# Substitutions in a nanobody against cytidine deaminase

A protein surface that mixes greasy and charged groups poses two chemical problems. A binder has to cover the nonpolar atoms, and it has to replace the water it strips from polar ones with hydrogen bonds of its own. Here that surface is a largely helical patch of cytidine deaminase from a bacterium of the Terrabacteria group, and the binder is a nanobody. All structures and binding changes below are computed by a model, not measured.

Target sequence: MKIDYDKIYISASQARENAYAPYSRFSVGAAVLLRDGRIVAGANVENASYPLAICAERAALTAAYGAGARKEDIAAIGVVGATDLPISPCGACRQVIAELMDADAEVILYNLKKEKKIFRVKDLLPYPFEAGVLSDER

Starting nanobody: QVQLQESGGGLVQAGGSLRLSCAASGSIKSNGIEGWYRQAPGKEREFVAAILPRGNTIYADSVKGRFTISRDNAKNTVYLQMNSLKPEDTAVYYCAVFHVVVMDVEYWGQGTQVTVSS

In silico complex, binder last:
Amino acid sequence: MKIDYDKIYISASQARENAYAPYSRFSVGAAVLLRDGRIVAGANVENASYPLAICAERAALTAAYGAGARKEDIAAIGVVGATDLPISPCGACRQVIAELMDADAEVILYNLKKEKKIFRVKDLLPYPFEAGVLSDER
Amino acid sequence: QVQLQESGGGLVQAGGSLRLSCAASGSIKSNGIEGWYRQAPGKEREFVAAILPRGNTIYADSVKGRFTISRDNAKNTVYLQMNSLKPEDTAVYYCAVFHVVVMDVEYWGQGTQVTVSS
Repeated sequence: MKIDYDKIYISASQARENAYAPYSRFSVGAAVLLRDGRIVAGANVENASYPLAICAERAALTAAYGAGARKEDIAAIGVVGATDLPISPCGACRQVIAELMDADAEVILYNLKKEKKIFRVKDLLPYPFEAGVLSDER
Repeated sequence: QVQLQESGGGLVQAGGSLRLSCAASGSIKSNGIEGWYRQAPGKEREFVAAILPRGNTIYADSVKGRFTISRDNAKNTVYLQMNSLKPEDTAVYYCAVFHVVVMDVEYWGQGTQVTVSS
């Protein structure tokens, strides 16, 4: 599948307009591209109890899974924020991406000038927490 | 049922300008994404520009700084101002309306030919 980067950027940018970020004033949008061409978008949703805030990447990925998608169905995720360089996902969101997307799937990071950096999932978090490190007998 | 009608295409010398219009008939929600795509002979349809519901604009790299998308909600019309035209801008230009929930193009216009002579 050829990835339509413009569709991803448009969708993530539209989702960003709907972010709920009254506390940080920092709005982020994300767009999950499925291999069938559909987009599932999300934006960050903050909470007065800060640990309950949900990043845009998690919102989009959990919505995609709720709609029946699985990691083999996901071709890419795009993320956009108002940063000087293309936005850098926080560590928690990198772990969410590593869990829910294939290692070779693309992560496209944007700023509002449409400047981008492209990574594979495996490039964003070295040595992520994986199910293979868990033990039934510990 | 939404119908989109482009106008303003034609033949222009390199370096010239054209203004495309896209008039919508029927009900278009004011909070939708509207944009322009183009297709040159033998090539795939490619993105040109979009305007988001809150007025933010997005451009393909190849046209940024030369093209400007705008919207007149009172006239239900989207415009593409094309300046500093080049022969490689020659294409059929289509206006498009995205479905904000599905995030895919819901309606396409019929297209208008733009030809830029060297």

Numbering runs sequentially along each chain, not by an antibody scheme.

In the starting model, the nanobody's Ile33, Phe47 and Ile58 pack against target Ile10. Its CDR2 loop lies beside target Gln14 and Glu17. In CDR3, Met103 rests on target Ser11, Gln14 and Ile39, while Asp104 forms a salt bridge with target Lys7. Each variant is built on the running best and compared with it, beginning with this design.

## Leu52 to Lys, Arg54 to Val, Ile58 to Lys and Asp104 to Glu

This variant is predicted to bind far worse. The parent's Leu52 packs on target Ser13 and Glu17, Arg54 hydrogen-bonds to Glu17, and Ile58 lies against Tyr9, Ile10 and Lys114. Putting charges at two packing positions may be costly, but the model cannot place the variant reliably, and no one substitution can be blamed.

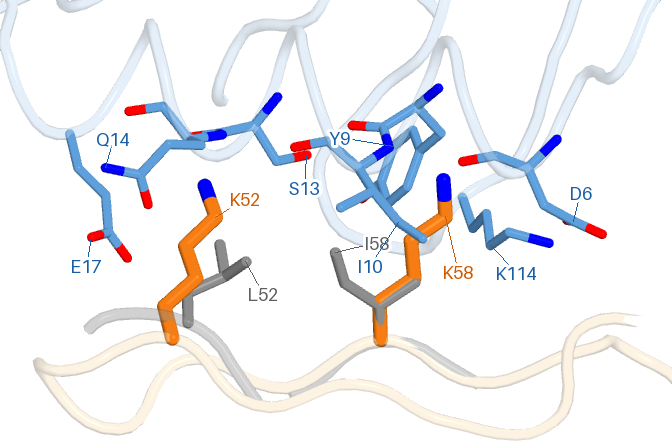
Ile58 to Lys and Leu52 to Lys, laid onto the earlier pose near target Ile10, Ser13 and Glu17, with old side chains gray, new ones orange and target residues blue. In every panel, a dashed line is a polar contact in that particular model; a bond that most other predictions lack is treated as absent in the text.

## Ile33 to Leu, Leu52 to Phe, Phe98 to Gly and Asp104 to Asn

Together, these are predicted to impair binding severely. They reshape two side chains that pack on the target helix, remove a ring near target Ile10 and neutralize the partner of target Lys7. The resulting pose is too uncertain to show which matters.

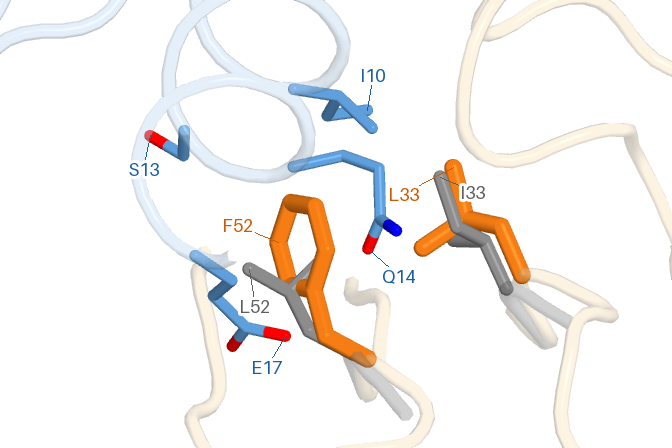
Leu52 to Phe and Ile33 to Leu, overlaid on the earlier pose beside target Ile10, Ser13, Gln14 and Glu17.

## Leu52 to Glu, Tyr59 to Phe, Phe98 to Met and Val102 to Leu

Predicted binding falls sharply with this set, and no dependable pose emerges. Tyr59, Phe98 and Val102 only graze the target in the parent. Glu52 would bring a negative charge next to target Glu17, a plausible cause that this combination cannot isolate.

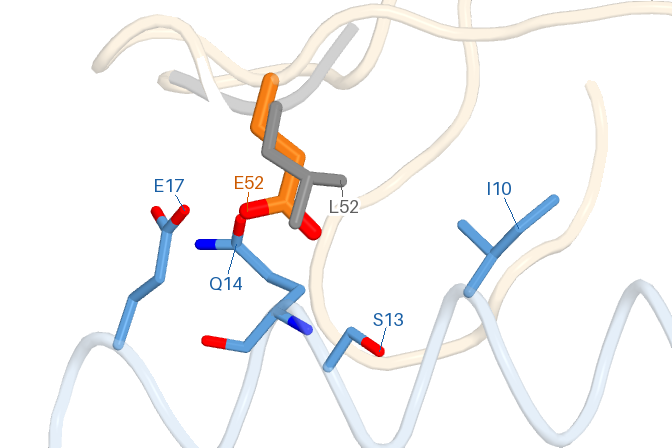
Leu52 to Glu, placed on the earlier pose near target Ser13, Gln14 and Glu17.

## Met103 to Ala

Shortening this CDR3 side chain is predicted to impair binding. Methionine spans target Ser11, Gln14 and Ile39, which a single methyl group probably cannot do. The variant's placement is uncertain, so its own contacts are unknown.

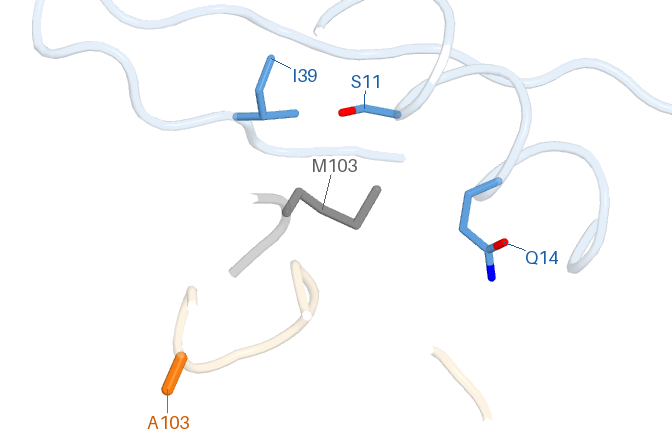
Met103 to Ala, superimposed on the earlier pose with target Ser11, Gln14 and Ile39.

## Pro53 to Thr

With threonine at this CDR2 position, the nanobody is predicted to bind far better. Proline only packs on target Gln14 and has no backbone NH to donate. Threonine keeps that packing, adds a backbone hydrogen bond to Gln14, and uses its hydroxyl to bond with both Gln14 and Glu17. Satisfying these polar groups likely explains the gain. Nearby, Phe98 replaces Ile33 in packing on target Ile10. This variant becomes the running best.

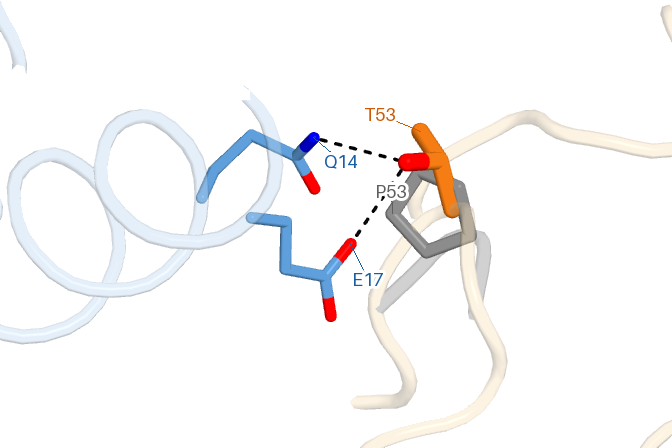
Pro53 to Thr beside target Gln14 and Glu17.

## Val102 to Thr

This CDR3 substitution is predicted to improve binding. Valine brushes target Ile39, and the similarly shaped threonine brushes Ile39 and Lys7, while Met103 loses its packing on target Gln14. These contacts do not explain the gain. Thr102 is carried forward alongside Thr53.

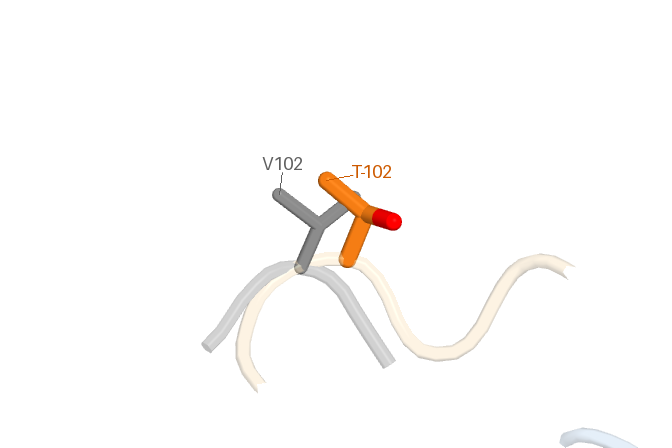
Val102 to Thr, with no target residue close enough to draw.

## Ile28 to Thr, Arg54 to Lys, Asn56 to Thr and Val101 to Ile

The combined variant is predicted to bind better. Lys54 keeps arginine's contacts with target Glu17 and adds a hydrogen bond to target Asn18. Thr56 preserves asparagine's contacts with Glu17 and adds a backbone hydrogen bond to it, and the neighboring Gly55 gains one too.

Position 28 makes no lasting contact before or after, and position 101 still only skims target Ile39. The richer CDR2 network is a reasonable explanation, although no single substitution can take the credit. All four join the running best.

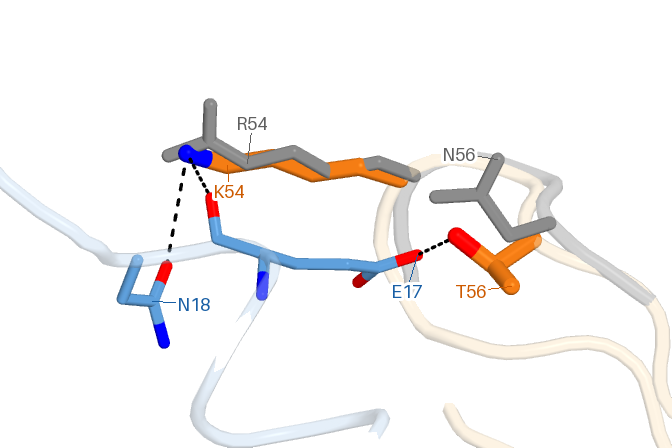
Arg54 to Lys and Asn56 to Thr with target Glu17 and Asn18.

## Phe98 to Leu

Leucine here leaves predicted binding essentially unchanged. It gives up the ring's packing on target Ile10, but Ile33 takes up that contact, and Met103 gains packing on target Lys7 and Gln14. Neighbors appear to compensate for the smaller side chain. The running best keeps Phe98.

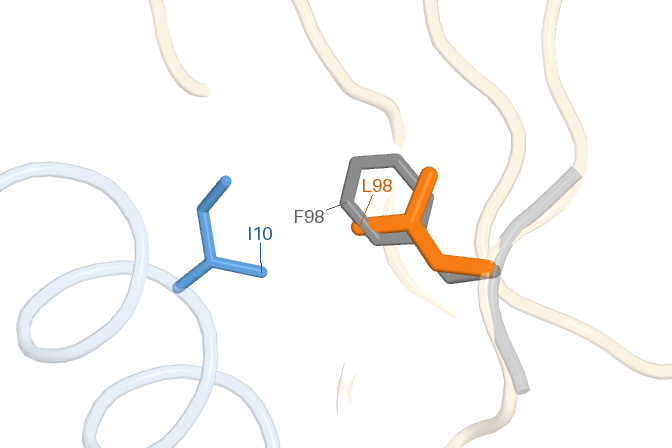
Phe98 to Leu near target Ile10.

## Ile33 to Ser

This CDR1 variant is predicted to bind worse. Serine trades packing on target Gln14 for a hydrogen bond to it. Thr53 loses its own packing on Gln14 and its side-chain bond to target Glu17, and Phe98 leaves target Ile10, although Met103 regains Gln14. The new bond apparently does not make up for the lost nonpolar cover and the disturbance to CDR2.

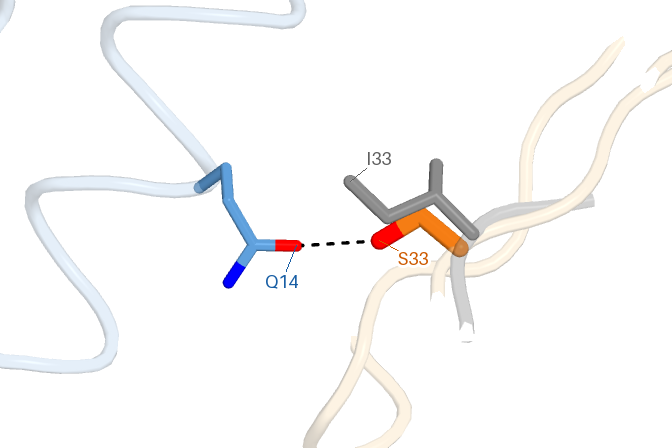
Ile33 to Ser next to target Gln14.

## Ala50 to Leu

Enlarging this CDR2 residue is predicted to impair binding. Alanine has no consistent target contact, whereas leucine reaches target Ile10. However, framework Phe47 loses its packing on target Asp6, which suggests that the added bulk crowds the interface. An extra contact can come at a neighbor's expense.

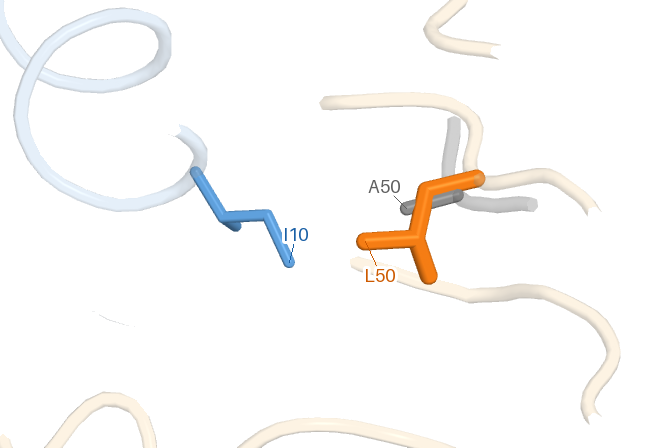
Ala50 to Leu beside target Ile10.

## Ile33 to Pro

The proline variant is predicted to bind about as well as the running best. Like isoleucine, it packs on target Gln14. Phe98 leaves target Ile10 and Met103 regains Gln14, just as with serine, but this time Thr53 keeps its contacts. Position 33 therefore seems to need nonpolar packing more than one exact shape. Ile33 stays.

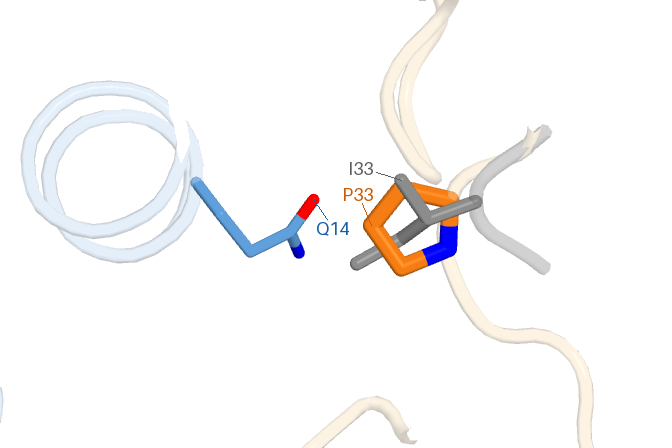
Ile33 to Pro against target Gln14.

## Lys54 to His

Histidine at this position is predicted to impair binding greatly. It retains packing and a backbone hydrogen bond with target Glu17, but loses lysine's bonds to the Glu17 backbone and to target Asn18. Gly55 also lets go of Glu17. A shorter, mostly neutral ring probably cannot match the reach and positive charge of lysine or arginine.

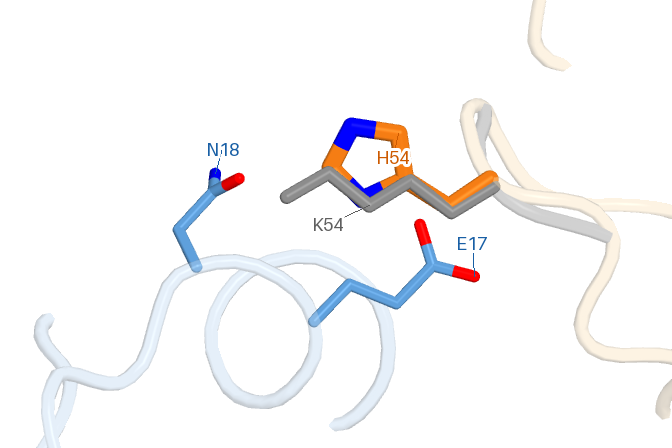
Lys54 to His with target Glu17 and Asn18.

## Thr56 to His

The nanobody is predicted to bind worse with this substitution. Threonine bonds to target Glu17 through both backbone and side chain, whereas histidine merely packs against it. The bonds from Gly55 to Glu17 and from Lys54 to target Asn18 also disappear. The ring may be too bulky for a spot that accommodates asparagine and threonine.

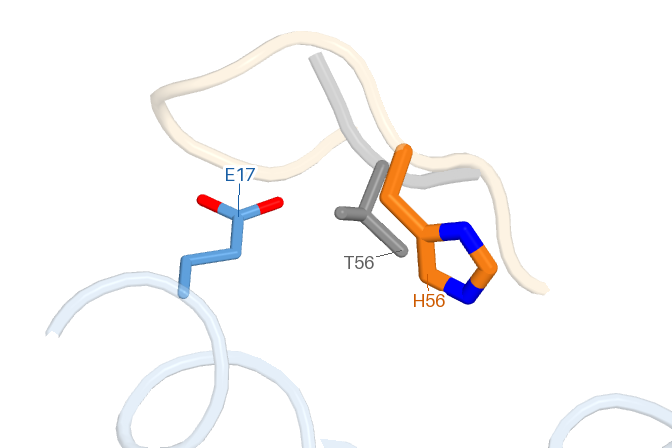
Thr56 to His beside target Glu17.

## Leu52 to Asn

A large loss of binding is predicted for asparagine here. In the running best, leucine packs on target Ser13, Gln14 and Glu17. Asparagine is similar in size but polar, so the loss may reflect a need for nonpolar cover. The model finds no trustworthy pose against which to check this.

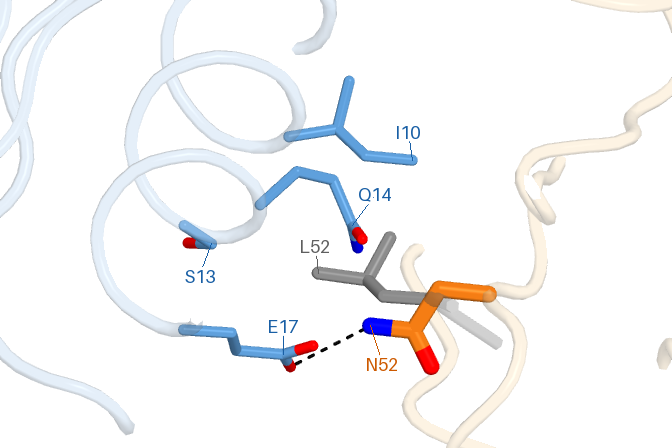
Leu52 to Asn near target Ile10, Ser13, Gln14 and Glu17.

## Leu52 to Thr

This variant is predicted to bind much worse. Threonine still packs on target Gln14 and Glu17, and even hydrogen-bonds to Glu17, but it no longer covers Ser13. Thr53 and Gly55 lose backbone bonds to Glu17, and Lys54 loses target Asn18. New packing by Ala50 on target Ile10 and Met103 on target Ile39 does not compensate. Leucine seems to seat the loop so that its neighbors can form their bonds.

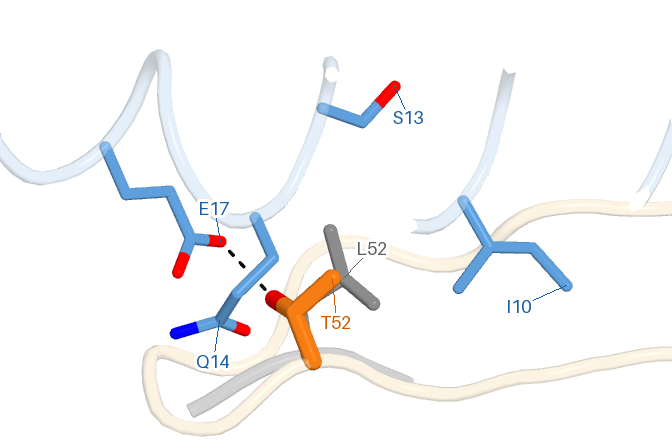
Leu52 to Thr near target Ser13, Gln14 and Glu17.

## Met103 to Gln

Glutamine is predicted to impair binding. Methionine now packs on target Ile10 and Ser11, while glutamine stays on Ser11 and hydrogen-bonds to it, but gives up Ile10. Taken with the alanine variant, this suggests that the position needs both length and nonpolar character.

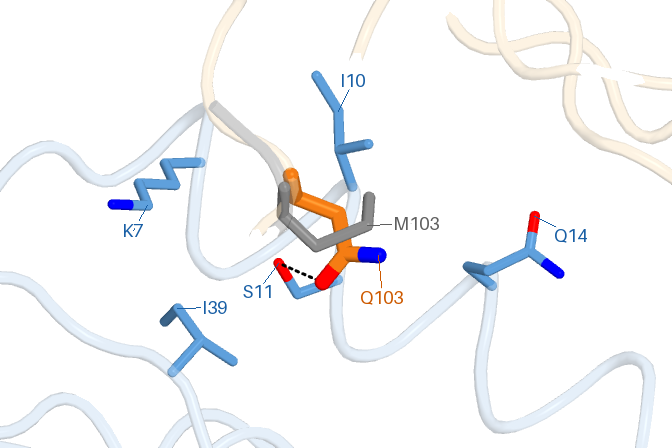
Met103 to Gln among target Lys7, Ile10, Ser11, Gln14 and Ile39.

## Thr53 to Arg

With arginine here, the nanobody is predicted to bind worse. Packing and the backbone bond to target Gln14 survive, but threonine's hydroxyl bonds and its backbone bond to target Glu17 are lost. Lys54 also releases target Asn18, and Gly55 releases Glu17. A positive charge near a glutamate looks attractive, yet a short, well-placed hydroxyl appears to fit better.

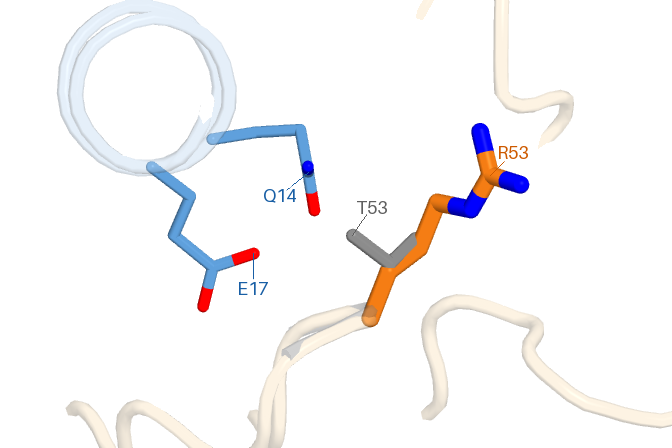
Thr53 to Arg with target Gln14 and Glu17.

## Leu52 to Thr, Lys54 to Tyr, Ile58 to Leu and Ile101 to Val

This combination is predicted to bind far worse, and its pose is unresolved. It alters the packing on target Ser13, the bonds to Glu17 and Asn18, and the residue covering Tyr9, Ile10 and Lys114. Thr52 alone already causes a large predicted loss, so little can be inferred about the other three substitutions.

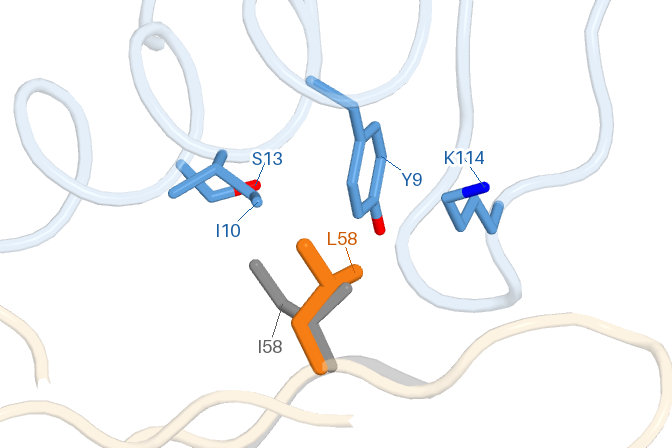
Ile58 to Leu, laid onto the earlier pose near target Tyr9, Ile10, Ser13 and Lys114.

## The best design overall

The best design carries Ile28 to Thr, Pro53 to Thr, Arg54 to Lys, Asn56 to Thr, Val101 to Ile and Val102 to Thr. It is predicted to bind far better than the starting nanobody, with a confidently modelled interface.

Final sequence: QVQLQESGGGLVQAGGSLRLSCAASGSTKSNGIEGWYRQAPGKEREFVAAILTKGTTIYADSVKGRFTISRDNAKNTVYLQMNSLKPEDTAVYYCAVFHVITMDVEYWGQGTQVTVSS

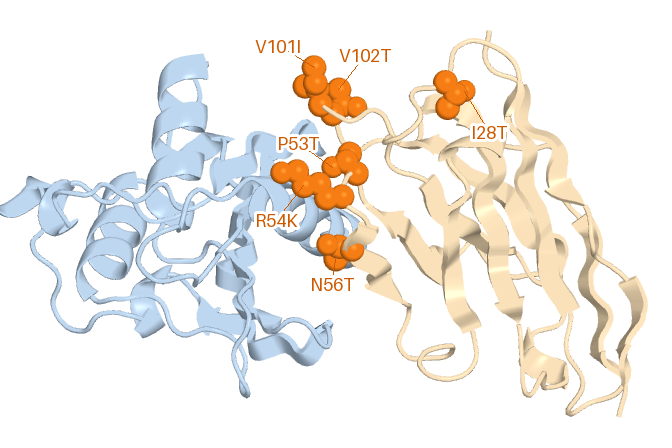
The whole final complex, with the target pale blue, the nanobody pale orange and side chains that differ from the start as orange spheres.

## What this target wants from a binder

The predictions favor a compact CDR2 hydrogen-bond network around target Gln14, Glu17 and Asn18. On the nanobody, that means threonine at 53, a long basic side chain at 54 and a small polar one at 56, with the backbone from 53 to 56 bonding to Glu17.

They also favor nonpolar support beside that network: leucine at 52, methionine at 103 and a packing residue such as isoleucine or proline at 33. Position 98 tolerates leucine, and threonine is preferred to valine at 102 for reasons the contacts leave open. The nanobody's Phe47, Ile58, Lys64 and Asp104 complete the modelled interface, with Lys64 bonding to the backbone of target Lys113, but none is tested alone.

The predictions argue against extra bulk at 50, arginine at 53, and histidine at 54 or 56. They also discourage trading nonpolar packing at 33, 52 or 103 for a lone hydrogen bond.